Student: The target is a YD repeat-containing protein from Micromonospora, possibly a single domain of it: MPTYRLWQQDGQDQLVQATRVVSDGTYVYFEKQVGQQWQDVLTVPTEQVERVQRRVNEPSGWRWILARPLRVNPPHRHG

The starting antibody Fv, numbered sequentially along each chain, is: VH: EVQLLESGGGLEQPGGSLRLSCVVSGFTVSSNNMNWVRQAPGKGLEWVAIISRIGGKKYHADSVKGRFTISRDDSKNTLFLQMNNLRAEDTAVYYCTTKIGPSDDTKVAFWGQGTLVTVSS VL: DIVMTQSPLSLPVSPGEPASISCRSTQSLSPFVLPLVDWYLQKPGQSPQLLIYLISDRASGVPDRFSGSGSGTYFTLKISRVEAEDFGVYYCVQTSQYPRTFGQGTKLEIK

Modelled complex:
Amino acid sequence: MPTYRLWQQDGQDQLVQATRVVSDGTYVYFEKQVGQQWQDVLTVPTEQVERVQRRVNEPSGWRWILARPLRVNPPHRHG
Amino acid sequence: EVQLLESGGGLEQPGGSLRLSCVVSGFTVSSNNMNWVRQAPGKGLEWVAIISRIGGKKYHADSVKGRFTISRDDSKNTLFLQMNNLRAEDTAVYYCTTKIGPSDDTKVAFWGQGTLVTVSS
Amino acid sequence: DIVMTQSPLSLPVSPGEPASISCRSTQSLSPFVLPLVDWYLQKPGQSPQLLIYLISDRASGVPDRFSGSGSGTYFTLKISRVEAEDFGVYYCVQTSQYPRTFGQGTKLEIK
């Protein structure tokens, strides 16, 4: 399962294990796939998010890359 | 080359004031969250304060809240700690420190060599 | 506040032996949201130096004999074979919440 680093505007960063990160423009959602359903792991107001990174493994080790949340329709993902 | 150089420590009486400086080179002081961490003689590390890179938000440890103020001056590339109403328990080596900024291609933390503050009556 | 409790506080080892240091936090957000935990080494007369950040990532220039792991409230730093330059005081720190909090330190010393 992917590992994300959430950078927040107040300098509080979080390490989040989630299947994906999505946004409806108002919130950023970190979600885990459980069977055929999506379970919310962490929801953060968009204005609090400085940036999101995802860990990628490479032959020389791993690194952090910028991860843009996928846009979703609010009615299905609004928490 | 990144360097953090602290200064402004010294001997002071309880109730006195000191201003610590940390001159930064090799990066811009506003491009990273900047911290003060202290270490009393023979003791462990204690976080004191942070100023966030975006918005300049300031957070202080409860033990110093209301007495110490972190700040920065971008034109001088310098981080500060204003220390008022000093107490004996504030006696420590004070470090400025930062960890990897928003570009995150490097996995590095930088610490100054520290400046000693002694508060004795 | 999150309290970080280190164990042991003193760890005598001979060079070439393995070493293991633990750090326990008082809070966990969930099994999938972890506090940011770093490990530092402070050698005598020196400033602290970063060994491990984000629980398990080695800082630049840190040898692969150092490894970090953890989940929930329990975090571990391991040294597979202690070398002469590894002696000093090791600190864990959580940087997820204010106030940021260090463990009390573990002194790794020659047996």

Tutor: All structures and binding outcomes here are computed predictions of the interface, with no experiment behind them.

Student: The first trial is VH Arg53Gln in CDR-H2. The starting design has no reliable placement on the target, so the arginine's partners are unknown. If built, would this variant bind better?

Tutor: Probably not; it is predicted to fall short. Glutamine removes a positive charge, but the complex stays uncertain, so no contact explains the drop. The starting design remains the current lead.

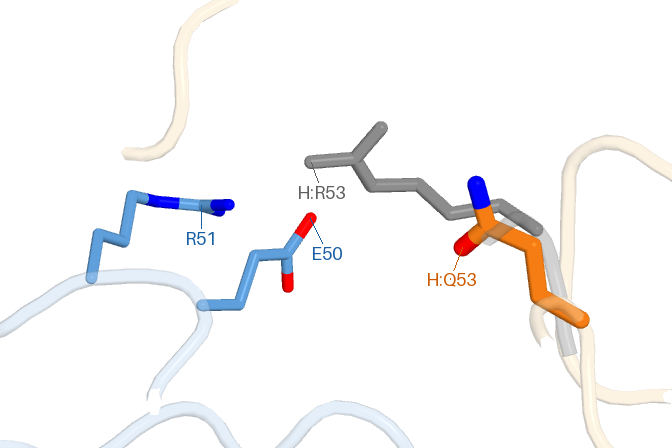
VH Arg53Gln, with the old side chain in gray, the new one in orange, and target Glu50 and Arg51 in blue. The close-ups each come from a single predicted structure, whose polar contacts are dashed; the text follows the consensus of the predictions, so the two can differ.

Student: VL Asp57, in CDR-L2, also has no known partners. What's the binding verdict on Asp57Val?

Tutor: Indifferent: no real change is predicted. Trading the acid for a small hydrophobic group leaves the placement unresolved, and aspartate stays.

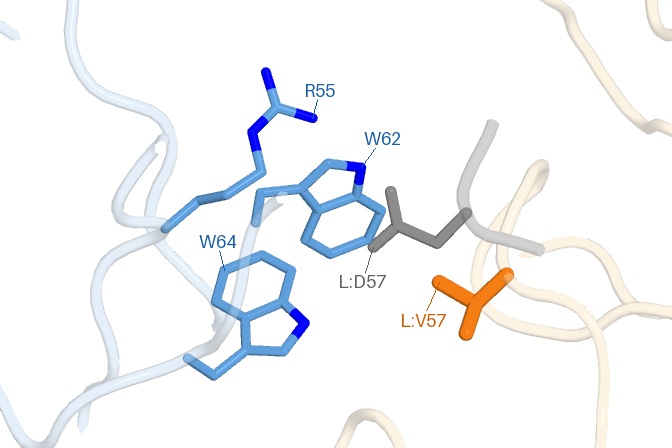
VL Asp57Val, with target Arg55, Trp62 and Trp64.

Student: Back at VH Arg53, still without defined contacts, is the antibody a worse binder after Arg53Ile?

Tutor: Yes, it is predicted to bind worse than the current lead, again with no dependable structure. Polar and hydrophobic replacements both fall short, which suggests the charge matters.

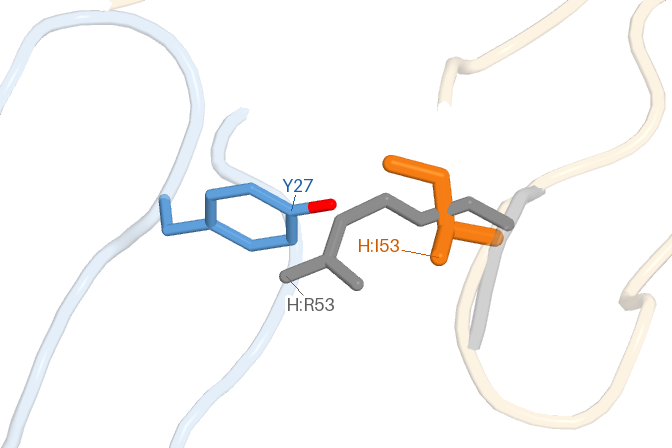
VH Arg53Ile, with target Tyr27 and the old binder overlaid on the new pose.

Student: VH Gly101 sits in CDR-H3, with no side chain and no assignable contacts. What's Gly101Glu likely to do to binding?

Tutor: Likely enhance it, by a large predicted margin. A well-defined complex emerges, in which the glutamate forms a salt bridge with target Arg5 and rests against target Trp7. It probably anchors the loop to these strand residues as glycine cannot. This variant becomes the current lead.

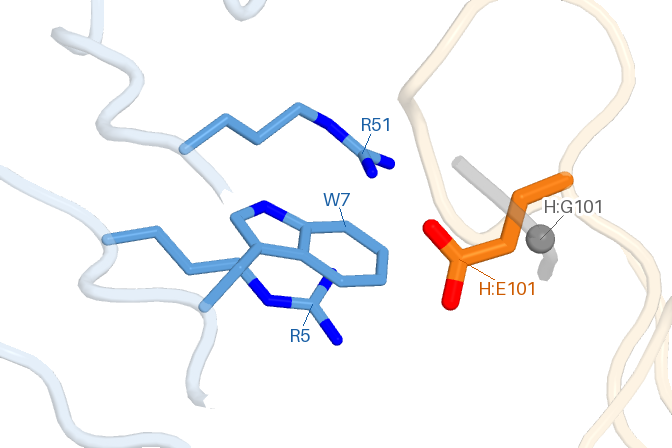
VH Gly101Glu, with target Arg5, Trp7 and Arg51.

Student: VL Leu34, in CDR-L1, shares a backbone hydrogen bond with target Leu15. Does the Leu34Pro variant lose affinity?

Tutor: Yes, predicted affinity falls sharply, and the antibody can no longer be placed reliably. Proline lacks an amide hydrogen and restricts the backbone, so it probably disrupts pairing with the target strand.

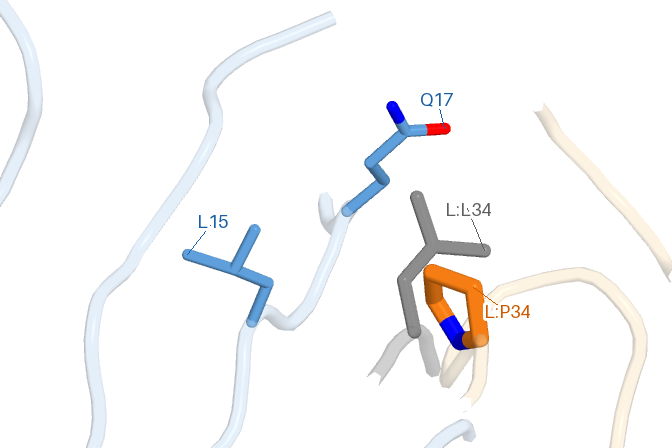
VL Leu34Pro, with target Leu15 and Gln17.

Student: VL Leu54, in CDR-L2, lies against target Arg5 and Trp64. Is the effect of Leu54Phe on affinity positive, negative, or null?

Tutor: Positive, in the prediction. Phenylalanine keeps those partners and also reaches target Asp13 and Leu15. Its broad ring plausibly fills the space better and suits the flat faces of arginine and tryptophan. Among other shifts, VH Asn33 gains a hydrogen bond to the backbone of target Gly11. The replacement joins the current lead.

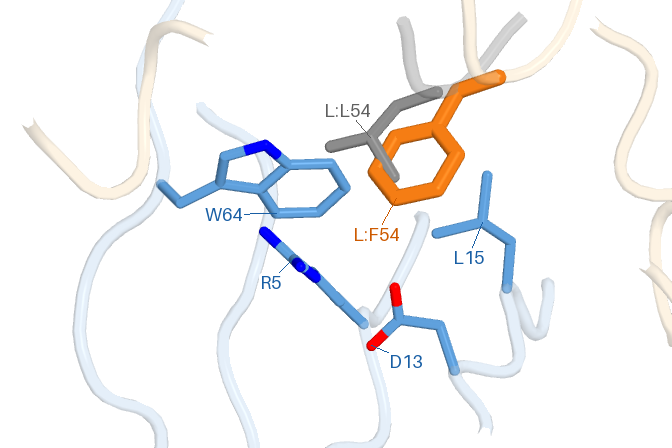
VL Leu54Phe, with target Arg5, Asp13, Leu15 and Trp64.

Student: VL Leu34 now packs against target Leu15 and Gln17 besides making its backbone bond. Assuming Leu34Pro were built on this background, would it beat the current lead?

Tutor: Probably not; it is predicted to fall far short, with no trustworthy binding arrangement. The added aromatic packing apparently cannot make up for disturbed backbone pairing.

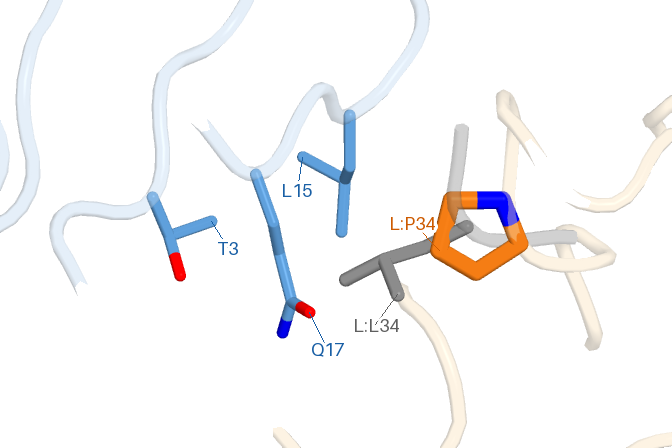
VL Leu34Pro, with target Thr3, Leu15 and Gln17.

Student: VL Tyr53, a framework residue, only grazes target Trp62. What's the verdict on Tyr53Trp?

Tutor: Unfavorable: much weaker predicted binding, and the complex loses definition. So slight a contact hardly explains that. Perhaps tyrosine supports the neighboring loops in a way the larger indole cannot.

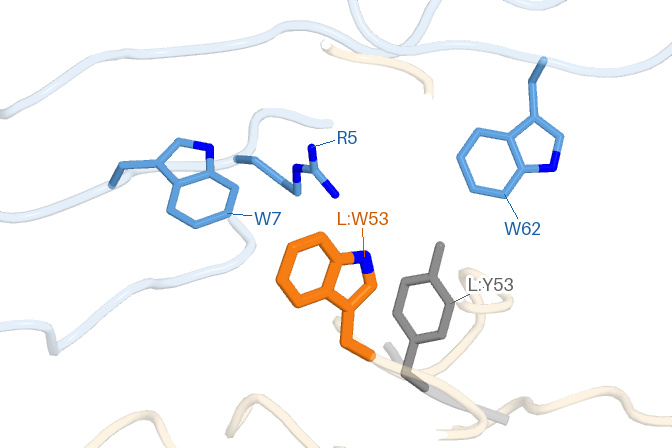
VL Tyr53Trp, with target Arg5, Trp7 and Trp62.

Student: VL Tyr53Met puts a flexible chain in place of that same ring beside target Trp62. Is this a worse binder than the current lead?

Tutor: Yes, it is modelled as far worse. Methionine makes no consistent target contact. Some contacts form elsewhere, but VH Asn33 loses its bond to target Gly11, and VH Asp104 its salt bridge with target Arg51. Since bulkier and slimmer replacements both suffer, tyrosine's particular shape or hydroxyl may help organize the site.

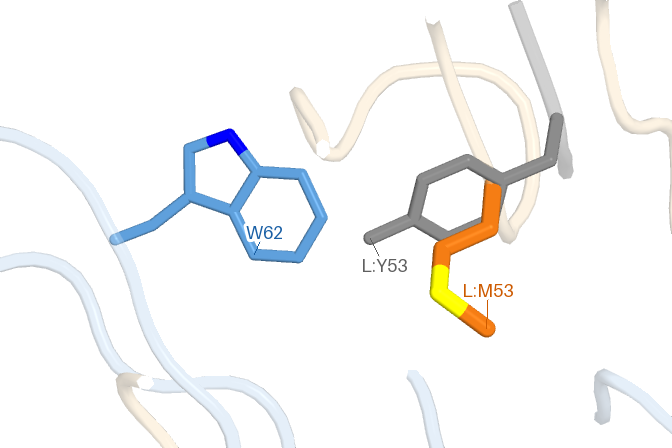
VL Tyr53Met, with target Trp62.

Student: In the current lead, VL Asp57 forms a salt bridge with target Arg55 and touches target Trp62. What's Asp57Tyr likely to do to binding?

Tutor: Likely diminish it, the prediction says. Tyrosine still meets Trp62 but offers Arg55 only a hydrogen bond, probably a poor substitute for a charge pair. VH Asp104 also loses its links to target Arg51 and Gln53.

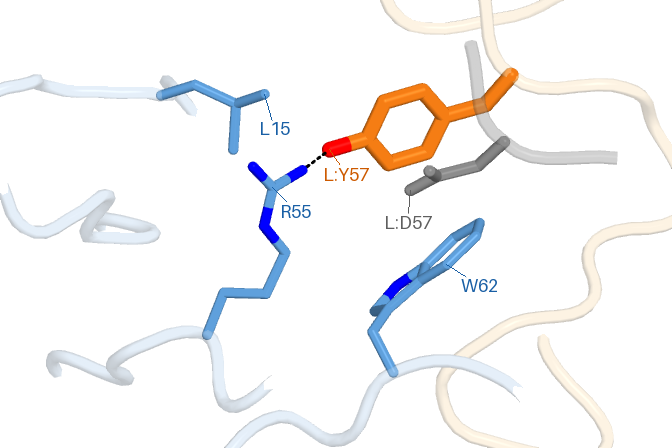
VL Asp57Tyr, with target Leu15, Arg55 and Trp62.

Student: And VL Asp57Ile, at the same spot by target Arg55 and Trp62? Does that variant lose affinity?

Tutor: Yes, computed affinity drops. Isoleucine retains the Trp62 packing but leaves Arg55 without its partner, again pointing to the charge. The earlier valine may have made no difference because that design had no settled interface to disturb.

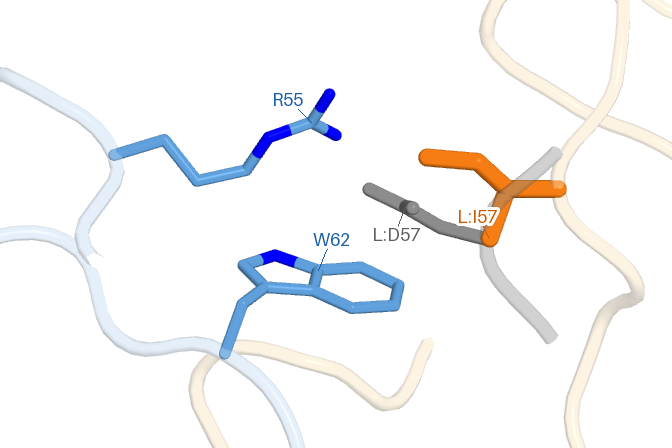
VL Asp57Ile, with target Arg55 and Trp62.

Student: VH Arg53 now makes a salt bridge with target Glu50. Is the effect of Arg53Lys on affinity positive, negative, or null?

Tutor: The predicted effect is strongly negative, although lysine keeps that bridge. Elsewhere, VH Glu101 switches its salt bridge from target Arg5 to Arg51, and VH Asn33 loses its bond to target Gly11. Charge alone therefore seems insufficient. Arginine's reach and flat guanidinium group may hold the interface in register, which would fit the glutamine and isoleucine results too.

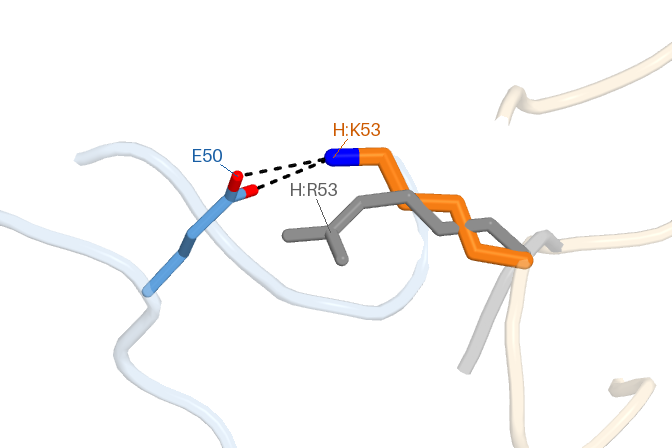
VH Arg53Lys, with target Glu50 and the old binder overlaid on the new pose.

Student: VH Asp105, in CDR-H3, leans on target Arg63 and hydrogen-bonds to the backbone of target Trp64. If Asp105Asn were built, would it beat the current lead?

Tutor: Most likely, yes; predicted binding improves, and the replacement is carried forward. Asparagine gives up that hydrogen bond but packs against target Trp62 as well as Arg63. Next door, VH Asp104 moves its salt bridge from target Arg51 to Arg63. Neutralizing one of the adjacent acids may let the loop settle better along this strand.

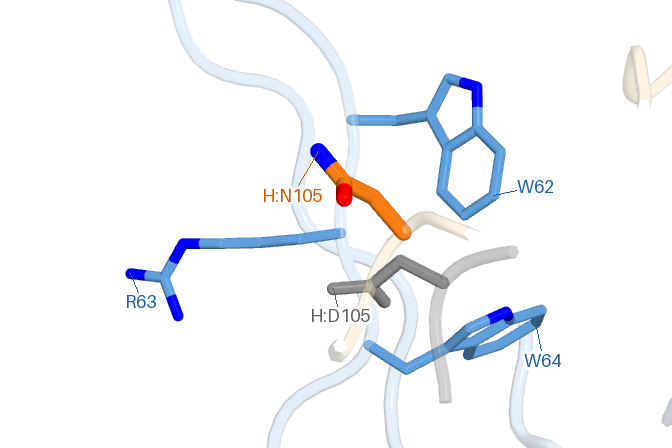
VH Asp105Asn, with target Trp62, Arg63 and Trp64.

Student: VH Asn33, in CDR-H1, hydrogen-bonds to the backbone of target Gly11. What's the verdict on Asn33Tyr?

Tutor: Unfavorable: much weaker binding is expected. Tyrosine keeps a bond to Gly11 and even packs against it. However, VH Asp104 loses its salt bridge with target Arg63 and its backbone pairing with target Trp64. The larger ring may shift the antibody enough to loosen CDR-H3.

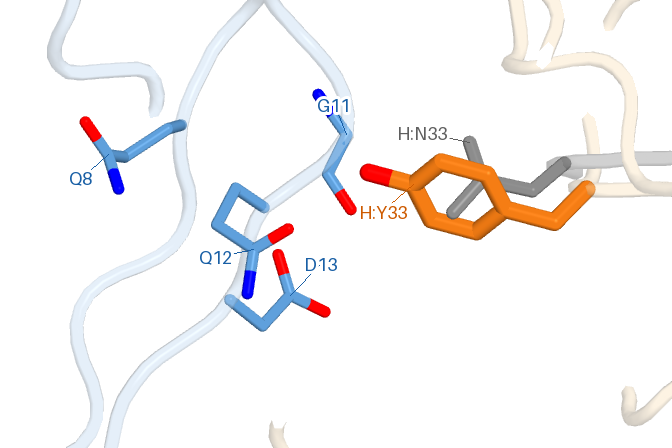
VH Asn33Tyr, with target Gln8, Gly11, Gln12 and Asp13.

Student: VL Phe32, in CDR-L1, pairs its backbone with target Gln17 and sits against target Lys32 and Val41. Is the antibody a worse binder after Phe32Tyr?

Tutor: No, it is predicted to bind about the same. Tyrosine preserves those contacts, touches target Met1 and hydrogen-bonds to target Lys32. That bond may merely replace bonds to water. The current lead keeps phenylalanine.

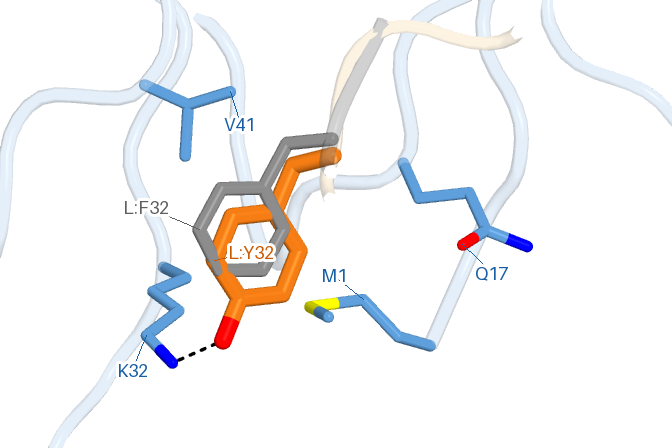
VL Phe32Tyr, with target Met1, Gln17, Lys32 and Val41.

Student: VL Leu36, also in CDR-L1, nestles against target Asp13 and Leu15. What's Leu36Trp likely to do to binding?

Tutor: Likely diminish it greatly, according to the prediction, which no longer gives a credible complex. The indole is probably too large for the space beside this target strand.

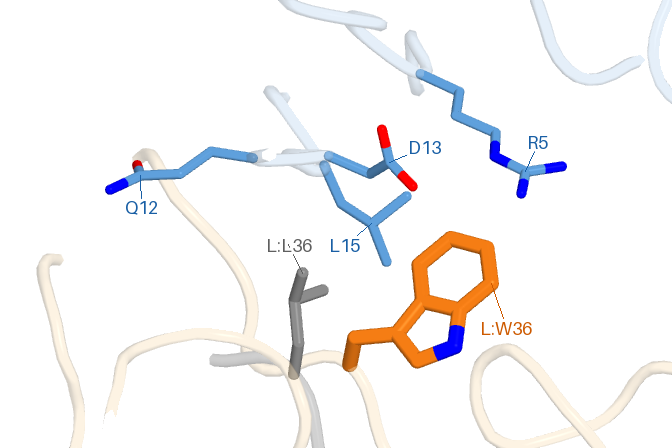
VL Leu36Trp, with target Arg5, Gln12, Asp13 and Leu15.

Student: Which design comes out best overall?

Tutor: The one carrying VH Gly101Glu, VL Leu54Phe and VH Asp105Asn. It has a confidently modelled interface and far better predicted binding than the start: VH: EVQLLESGGGLEQPGGSLRLSCVVSGFTVSSNNMNWVRQAPGKGLEWVAIISRIGGKKYHADSVKGRFTISRDDSKNTLFLQMNNLRAEDTAVYYCTTKIEPSDNTKVAFWGQGTLVTVSS VL: DIVMTQSPLSLPVSPGEPASISCRSTQSLSPFVLPLVDWYLQKPGQSPQLLIYFISDRASGVPDRFSGSGSGTYFTLKISRVEAEDFGVYYCVQTSQYPRTFGQGTKLEIK

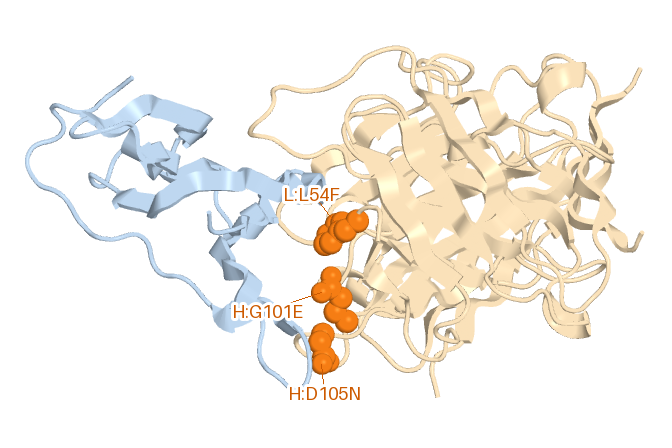
The whole final complex, with the target in pale blue, the binder in pale orange and the side chains that differ from the start as orange spheres.

Student: So what does this target want from a binder?

Tutor: The predictions favor acids facing its arginines: VH Glu101 for target Arg5, VL Asp57 for target Arg55 and VH Asp104 for target Arg63. Target Glu50 is best met by arginine at VH 53. They also favor an aromatic ring at VL 54, against target Arg5, Leu15 and Trp64, and neutral asparagine at VH 105, beside target Trp62 and Arg63.

Backbone pairing appears to carry the interface too, with VL Phe32 and Leu34 along target Gln17 and Leu15, and VH Asp104 along target Trp64. Either phenylalanine or tyrosine serves at VL 32.

The predictions argue against proline at VL 34, bulky rings at VL 36 or VH 33, and removing the charge at VL 57. They also favor leaving VL Tyr53 alone despite its slight contact, and keeping VH Arg53, where even lysine falls far short.